Scientist: The target is an endonuclease domain-containing protein from a Dehalococcoidia bacterium, possibly just one domain of it: MLMYNNSLKEFAKELRRRMTDAEIRLWARLRLHRLKGYRFQRQRIIGNYIVDFYCPSAKLVIELDGGQHYSEEKQSADSRRDDYLKGKGLSVLRFSDTDALTNTDAVVEEILRRVEQNPL

The starting design is a 77-residue minibinder: QRYYDLDSKDLNALVKALFAAAKKGDKQAAADAKTVKKIMKANGKKYDDKANANATVRVSKKQLKELRRIVQDLLAQ

A model of the two together, with the target as the first chain:
Amino acid sequence: MLMYNNSLKEFAKELRRRMTDAEIRLWARLRLHRLKGYRFQRQRIIGNYIVDFYCPSAKLVIELDGGQHYSEEKQSADSRRDDYLKGKGLSVLRFSDTDALTNTDAVVEEILRRVEQNPL
Amino acid sequence: QRYYDLDSKDLNALVKALFAAAKKGDKQAAADAKTVKKIMKANGKKYDDKANANATVRVSKKQLKELRRIVQDLLAQ
């Protein structure tokens, strides 16, 4: 059993509070039920993973990443993460940071399309 | 282009905790310790398990997101 101190827990909270530019841009469109009343959560913990955004009613996870430049090691970790989330009945929709920053409306439209496929 | 200022004391504590987990057989923790040390080295800082002095470590958004995962994985064990 590993032992942790409160300083690591506080560090984890600080890291989650800091938002990237892409996260700021997308969250501005999703927060406060702004996307047709759907509720989104930021930095939601699901099992052992923290997801960028989550819509509970649609069981939809949204991830922002740096695009297609994955190492083999990172690709294997992403596969394990996806398998876990899929096993819990969640779907995953990924966008690049670039798309979130420069094609925000298209990203939001795709998110809306996916949440509407799973109405309340 | 966006940077995030972190405290080296927090990163040193994280590396120390990751080494402890690695000694107990957690291979991912060993890899994660190397990642955090590499982030620190890129900022001209060395891991120092005896350091009391705080220095600023500036990280990219990619590094910030990786640090989030590393800390959460460690705390979930």
């Amino acid at each position: 059993m590993l032992m942790y101190n409160n300083s690591l827990k506080e560090f984890a909270k600080e890291l989650r509070r800091r938002m990237t530019d892409a996260e700021i841009r997308l969250w501005a469109r999703l927060r406060l039920h702004r996307l047709k009343g759907y509720r989104f959560q930021r930095q939601r913990i699901i099992g052992n993973y923290i997801v960028d955004f989550y819509c509970p009613s649609a069981k939809l996870v949204i991830e922002l990443d740096g695009g297609q430049h994955y190492s083999e090691e990172k690709q294997s970790a992403d596969s394990r993460r996806d398998d876990y989330l899929k096993g819990k009945g969640l779907s995953v929709l990924r966008f690049s940071d670039t798309d979130a920053l420069t094609n925000t409306d298209a990203v939001v439209e795709e998110i809306l399309r996916r949440v509407e496929q799973n109405p309340l | 282009q966006r940077y995030y200022d972190l405290d080296s004391k927090d990163l040193n504590a994280l590396v120390k905790a990751l080494f402890a987990a690695a000694k107990k057989g957690d291979k991912q923790a060993a890899a994660d310790a190397k990642t955090v040390k590499k982030i620190m080295k890129a900022n001209g800082k060395k891991y120092d398990d005896k350091a009391n002095a705080n220095a600023t470590v500036r990280v990219s958004k990619k590094q910030l997101k990786e640090l989030r995962r590393i800390v959460q994985d460690l705390l979930a064990q």

Where do they meet?

Colleague: The binder's first and third helices lie against a target helix bearing Leu8, Phe11 and Leu15. Its first strand runs beside the target's Arg18 to Thr20 loop, near the acidic Asp21 and Glu23. All structures and binding effects here are computed, not measured. Each variant is compared with the best design so far, the template.

Scientist: What would you expect from Lys24Pro with Leu74Lys in the binder?

Colleague: Stronger binding, probably, so both edits enter the template. The contacts don't explain why. Position 24 is in a loop with no lasting target contact, and position 74 only grazes the target's Leu8 as either leucine or lysine.

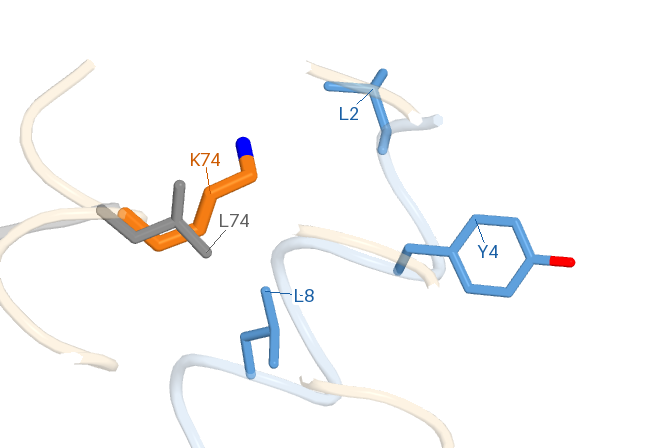
Leu74Lys near the target's Leu2, Tyr4 and Leu8, with the old side chain gray, the new one orange and target residues blue. Each close-up shows one of several predicted models, with close polar atoms joined by dashes; only those that persist from model to model count as bonds in the text.

Scientist: Is binding preserved with Leu67Glu and Leu75Ala?

Colleague: No, it's predicted to fall sharply, and the binder can't be placed reliably. In the template's third helix, Leu67 rests on the target's Leu15, and Leu75 on its Leu8 and Lys9. A charge against a greasy surface and a shortened side chain could both be costly.

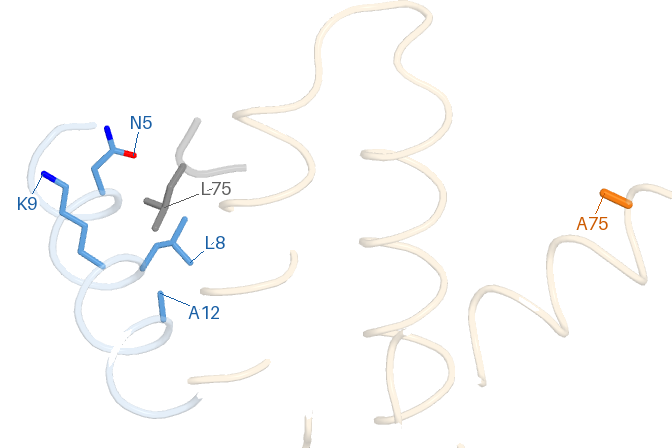
Leu75Ala overlaid on the template's pose, beside the target's Asn5, Leu8, Lys9 and Ala12.

Scientist: Are Leu14Trp and Arg68Glu expected to increase affinity?

Colleague: No, a large decrease is expected, with no dependable pose. The binder's Leu14 sits against the target's Leu8, where tryptophan may be too bulky. Its Arg68 hydrogen-bonds to the target's Gln43 and the backbone of Leu15 and Arg18, and forms a salt bridge with Glu23. Glutamate can't donate those bonds and would presumably repel Glu23.

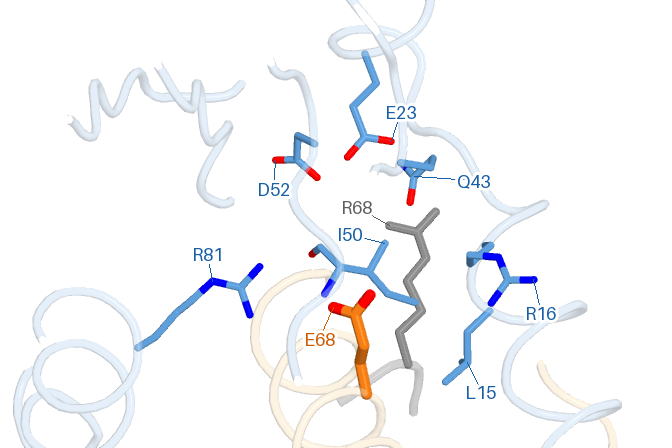
Arg68Glu among target residues including Leu15, Glu23, Gln43 and Asp52.

Scientist: Is Lys61Asp harmful or helpful to the complex?

Colleague: Helpful, the predictions say, and it joins the template. Lysine here in the third helix forms salt bridges with the target's Asp21 and Asp97. Aspartate gives those up and sits near Asp21's like charge, but hydrogen-bonds to that residue's backbone and still touches Thr20. The binder's Tyr4 and Lys65 also gain contacts with the target's Thr20. A closer fit to this loop may outweigh the lost charge pairs.

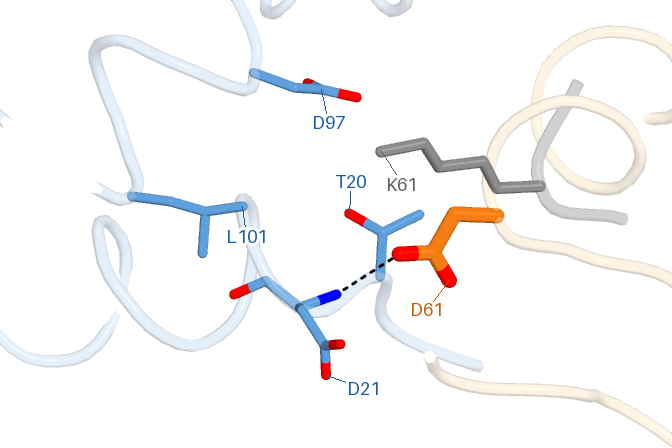
Lys61Asp with the target's Thr20, Asp21, Asp97 and Leu101.

Scientist: Is the variant with Asp61Ala and Leu75Tyr a stronger binder?

Colleague: No, it's predicted to be weaker. The binder's Ala61 still touches the target's Thr20 but loses the backbone hydrogen bond. Its Tyr75 meets only the target's Leu8, where leucine also reaches Asn5 and Lys9. The binder's Tyr4 and Leu64 lose contacts too, so the loss may be spread across the interface.

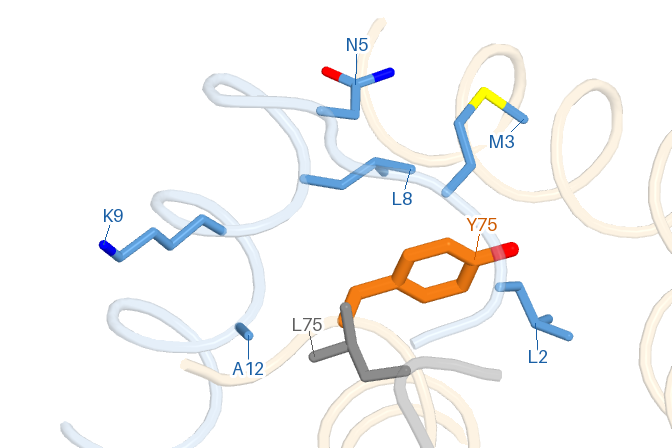
Leu75Tyr near target residues including Asn5, Leu8, Lys9 and Ala12.

Scientist: What should we expect from Leu6Trp, Ala13Gln and Lys16Tyr?

Colleague: Weaker binding, likely, despite added contacts. On the binder's strand, Trp6 keeps leucine's contacts with the target's Phe11 and Leu15 and adds Glu14 and Arg18. In its first helix, Gln13 brushes the target's Ser7 and Tyr16 settles against the target's Tyr4. But the binder's Leu14 comes off the target's Leu8, so the extra bulk may be displacing that helix.

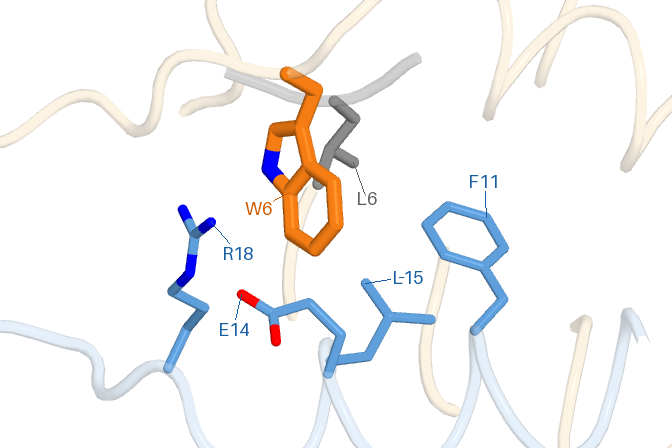
Leu6Trp with the target's Phe11, Glu14, Leu15 and Arg18.

Scientist: Does binding hold up with Leu75Lys and Ala76Glu?

Colleague: No, it's reduced in the prediction. The binder's Glu76 touches the target's Asn48 as alanine does, but Lys75 keeps none of leucine's contacts. The binder's Leu14 and Leu67 also leave the target's Leu8 and Leu15, respectively. A charged residue at 75 probably suits this patch poorly, though that edit isn't isolated.

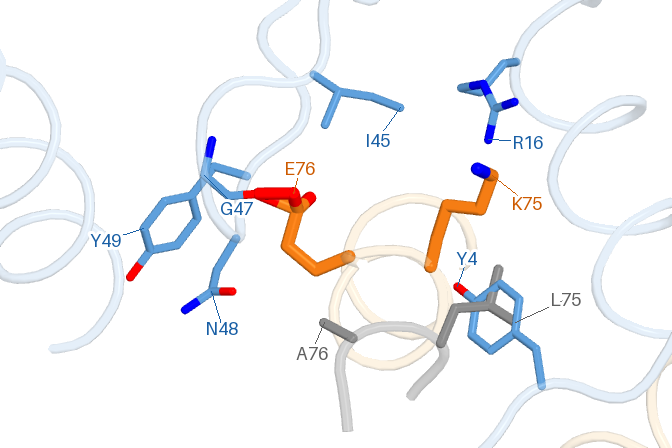
Leu75Lys and Ala76Glu, with the template overlaid on the variant's pose, near target residues including Tyr4, Arg16 and Asn48.

Scientist: Should Lys62Tyr raise the affinity?

Colleague: No, little change is expected, and the template keeps its lysine. Position 62 is on the binder's third helix, but neither side chain stays in contact with the target, so the ring seems to have nothing to work with.

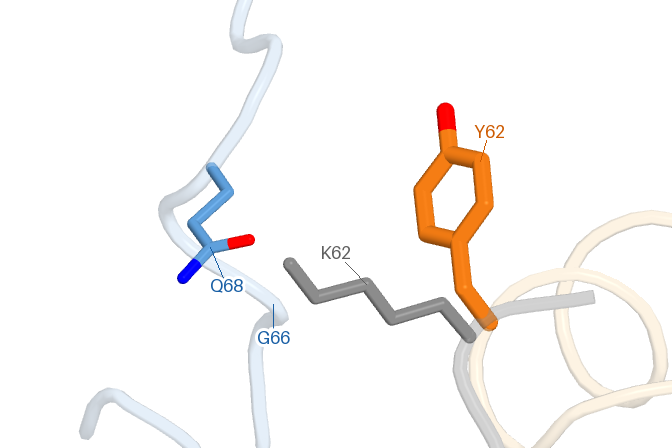
Lys62Tyr with the target's Gly66 and Gln68.

Scientist: Do Asp5Phe, Gln63Arg, Gln72Pro and Leu75Pro help or harm?

Colleague: Together they're predicted to be very harmful. The binder's position 5 loses its backbone hydrogen bond to the target's Arg18, while 63 stays out of contact. Position 72 leaves the target's Ile50, and 75 loses its packing altogether. Proline lacks the amide hydrogen a helix needs, so two of them plausibly distort the end of the third helix.

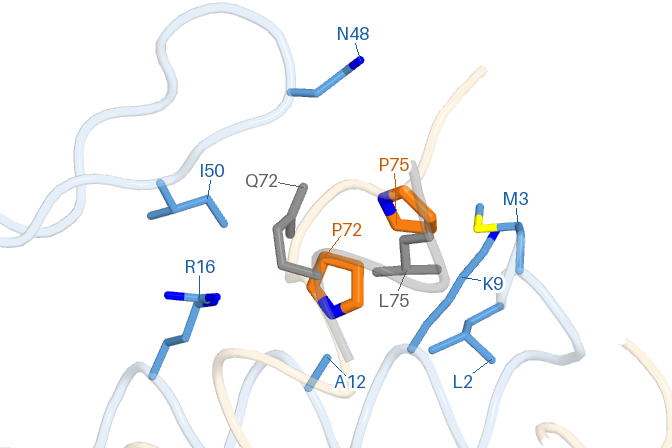
Gln72Pro and Leu75Pro near target residues including Lys9, Ala12, Arg16 and Ile50.

Scientist: Do Tyr4Lys, Leu6Ala and Lys62Arg make a stronger binder?

Colleague: No, a much weaker one is predicted, with no trustworthy placement. The template's Tyr4 lies against the target's Arg18 and Met19 and hydrogen-bonds to that loop's backbone, while its Leu6 covers the target's Phe11 and Leu15. Lysine would bring a positive charge toward Arg18, and alanine would cover far less. Those edits are likelier causes than the one at 62, which has no steady contact to lose.

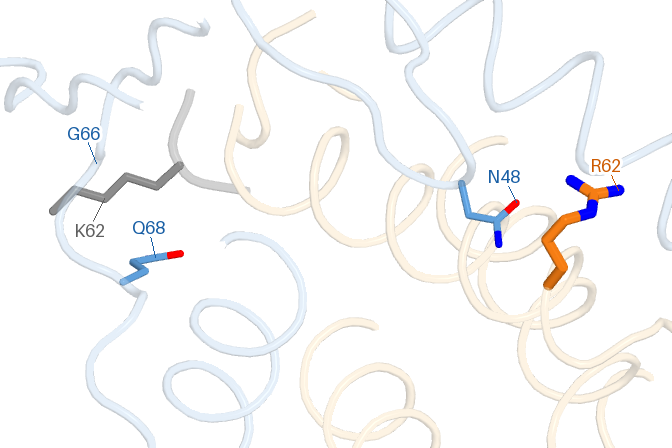
Lys62Arg overlaid on the template's pose, with the target's Asn48, Gly66 and Gln68.

Scientist: What would you expect from Arg2His, Tyr4Phe and Asp5Tyr?

Colleague: Probably stronger binding, and all three go into the template. The binder's His2 touches the target's Asp21, giving up arginine's salt bridge there and its contact with Ile24. Phe4 keeps the ring against the target's Arg18 and Met19 without the hydroxyl's hydrogen bonds. Tyr5 retains the backbone bond to Arg18. The contacts don't account for the gain, though removing aspartate might favor the strand, since tyrosine suits that shape better.

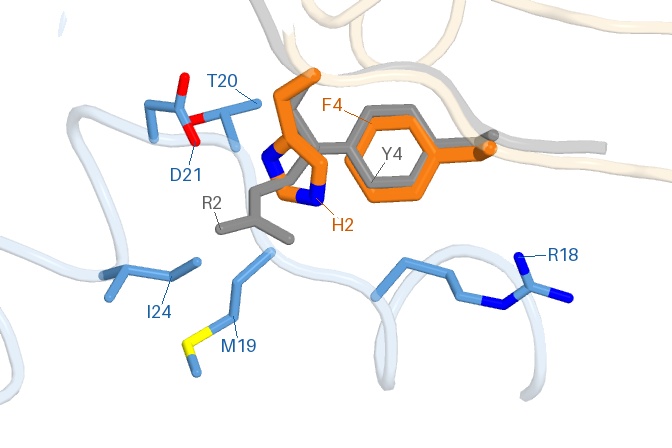
Tyr4Phe and Arg2His beside the target's Arg18, Met19, Thr20, Asp21 and Ile24.

Scientist: Is binding preserved with His2Arg, Phe4His, Leu14Ile and Leu74's replacement changed again, by Lys74His?

Colleague: Preserved and improved, as modelled, so this becomes the template. The binder's Arg2 regains its salt bridge with the target's Asp21 and its contact with Ile24. His4 stays against the target's Arg18 but lets go of Met19, Ile14 holds the target's Leu8, and His74 only skims Asn5 and Leu8. The restored charge pair may contribute, but no one edit can be credited.

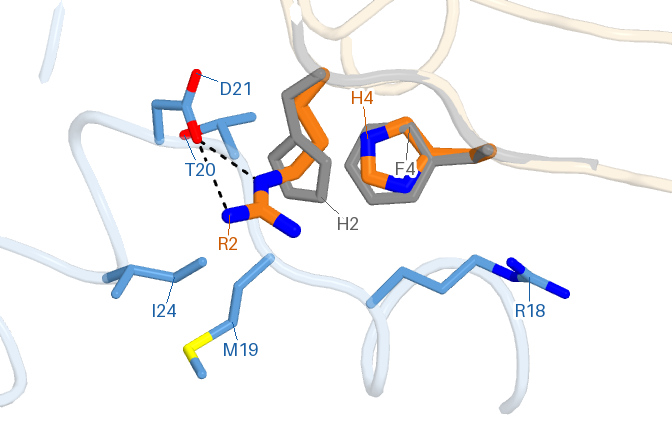
His2Arg and Phe4His beside the target's Arg18, Met19, Thr20, Asp21 and Ile24.

Scientist: Is Ala13Leu expected to increase affinity?

Colleague: No, it's expected to stay about level, so alanine remains. In the binder's first helix, alanine hardly reaches the target's Leu8, whereas leucine packs against both Ser7 and Leu8. Extra contact at this edge apparently adds little.

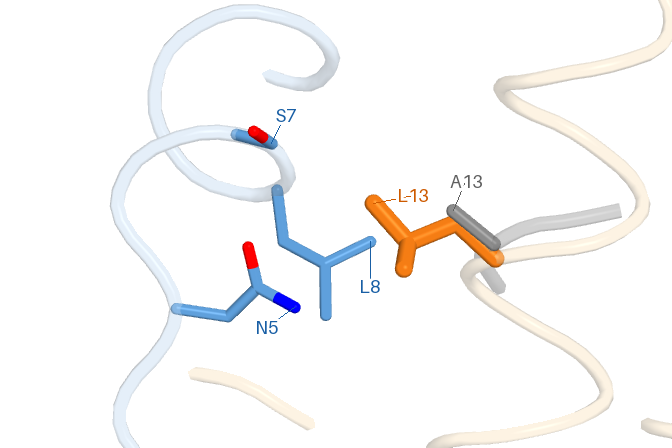
Ala13Leu with the target's Asn5, Ser7 and Leu8.

Scientist: Are Leu6Val, Ala13Gly and Leu64Pro helpful or harmful?

Colleague: Severely harmful in the prediction, which finds no convincing pose. The template's Leu6 and Leu64 both lie against the target's Leu15 and Arg18, and Leu6 also meets Phe11. Valine has less reach, glycine tends to loosen a helix, and proline can break one, so packing and fold may both suffer.

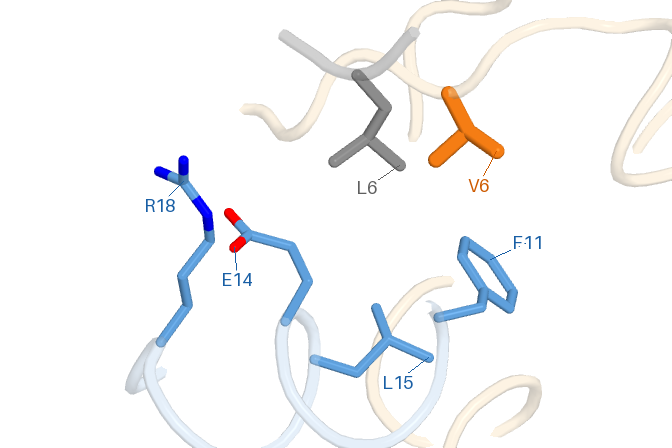
Leu6Val with the target's Phe11, Glu14, Leu15 and Arg18.

Scientist: Is the Asp61Glu and Leu64Ile variant a stronger binder?

Colleague: No, it's predicted to be far weaker, mild as the edits look. The binder's Glu61 keeps the backbone bond to the target's Asp21 but now packs against that like-charged residue, and its Arg2 loses packing on Asp21 and Ile24. Its Ile64 keeps the target's Arg18 but misses Leu15. Length and branching seem to matter here, though the two effects can't be separated.

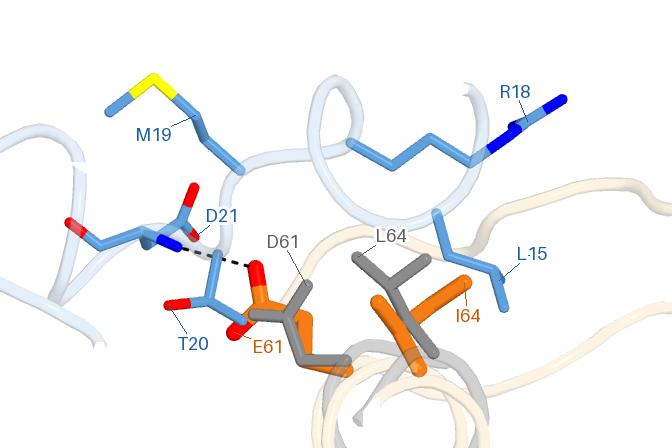
Asp61Glu and Leu64Ile with the target's Leu15, Arg18, Met19, Thr20 and Asp21.

Scientist: What would Arg68Val do?

Colleague: Expect much weaker binding, with the binder's position left uncertain. As a lone edit, it shows how much the prediction depends on this arginine. Valine is short and nonpolar, so it can neither hydrogen-bond to the backbone of the target's Leu15 and Arg18 nor pair with Glu23.

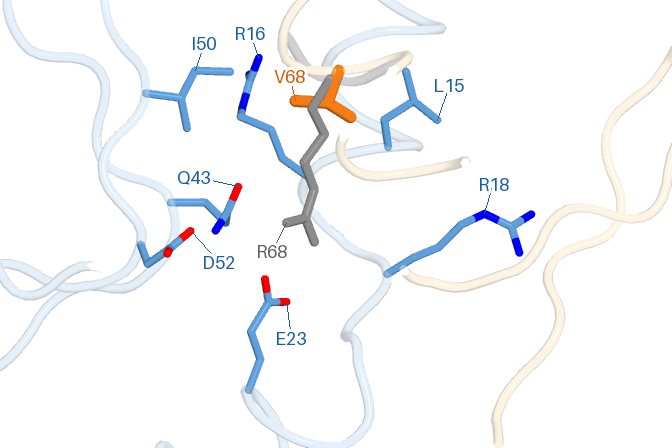
Arg68Val overlaid on the template's pose, among target residues including Leu15, Arg18, Glu23 and Gln43.

Scientist: Is binding preserved with Tyr5Trp, Ala17Trp and Arg68Leu?

Colleague: No, the predicted loss is large, and no reliable pose emerges. The template's Tyr5 binds the target's Arg18 through its backbone, and its Ala17 sits against the target's Tyr4, where tryptophan might crowd. Leucine at 68, like valine, lacks arginine's polar tip, which could be explanation enough.

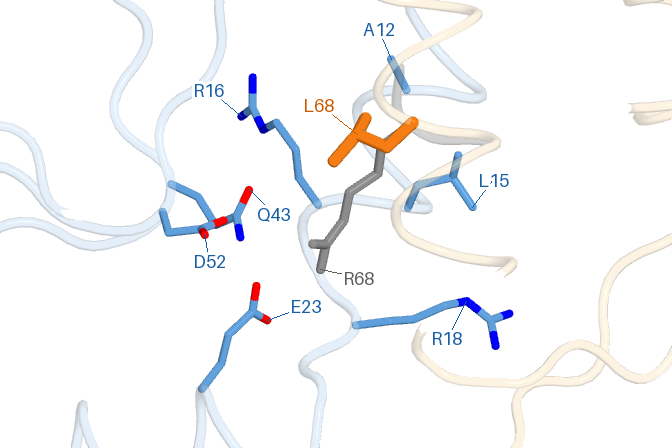
Arg68Leu among target residues including Leu15, Arg18, Glu23 and Gln43.

Scientist: Which design comes out best overall?

Colleague: The template formed by His2Arg, Phe4His, Leu14Ile and Lys74His. It's predicted to bind far better than the start, with a confidently modelled interface. Its net edits are Tyr4His, Asp5Tyr, Leu14Ile, Lys24Pro, Lys61Asp and Leu74His: QRYHYLDSKDLNAIVKALFAAAKPGDKQAAADAKTVKKIMKANGKKYDDKANANATVRVSDKQLKELRRIVQDHLAQ

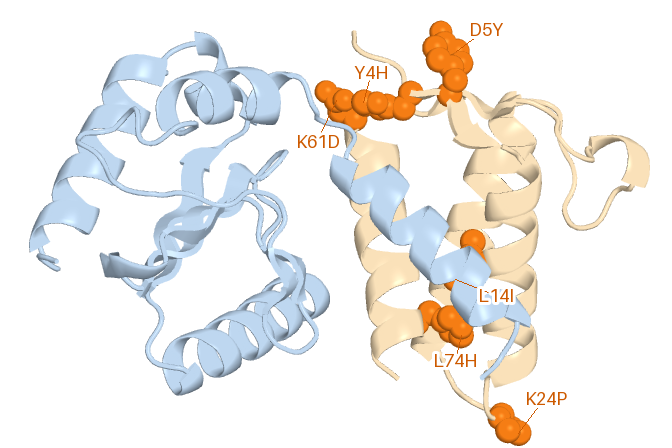
The whole final complex, with the target pale blue, the binder pale orange and side chains that differ from the start as orange spheres.

Scientist: So what does this target want from a binder?

Colleague: The predictions favor arginine at binder position 68, bonding to the target's backbone and Glu23. Around it they favor a nonpolar face over the target's Leu8, Phe11 and Leu15: leucine at binder positions 6, 64, 67 and 75, valine at 71, and leucine or isoleucine at 14. That evidence is less direct, since those leucines change only alongside other edits and Val71 never changes.

Along the target's Arg18 to Asp21 stretch, they favor aspartate at binder position 61, a ring at 4 and a backbone hydrogen bond from 5, with arginine at 2 a reasonable partner for Asp21. Larger side chains at binder positions 13 and 62 offer no predicted gain. Avoid replacing Arg68, putting proline in the third helix, or adding charge or bulk to the nonpolar face, and treat even conservative edits at 61 and 64 with caution.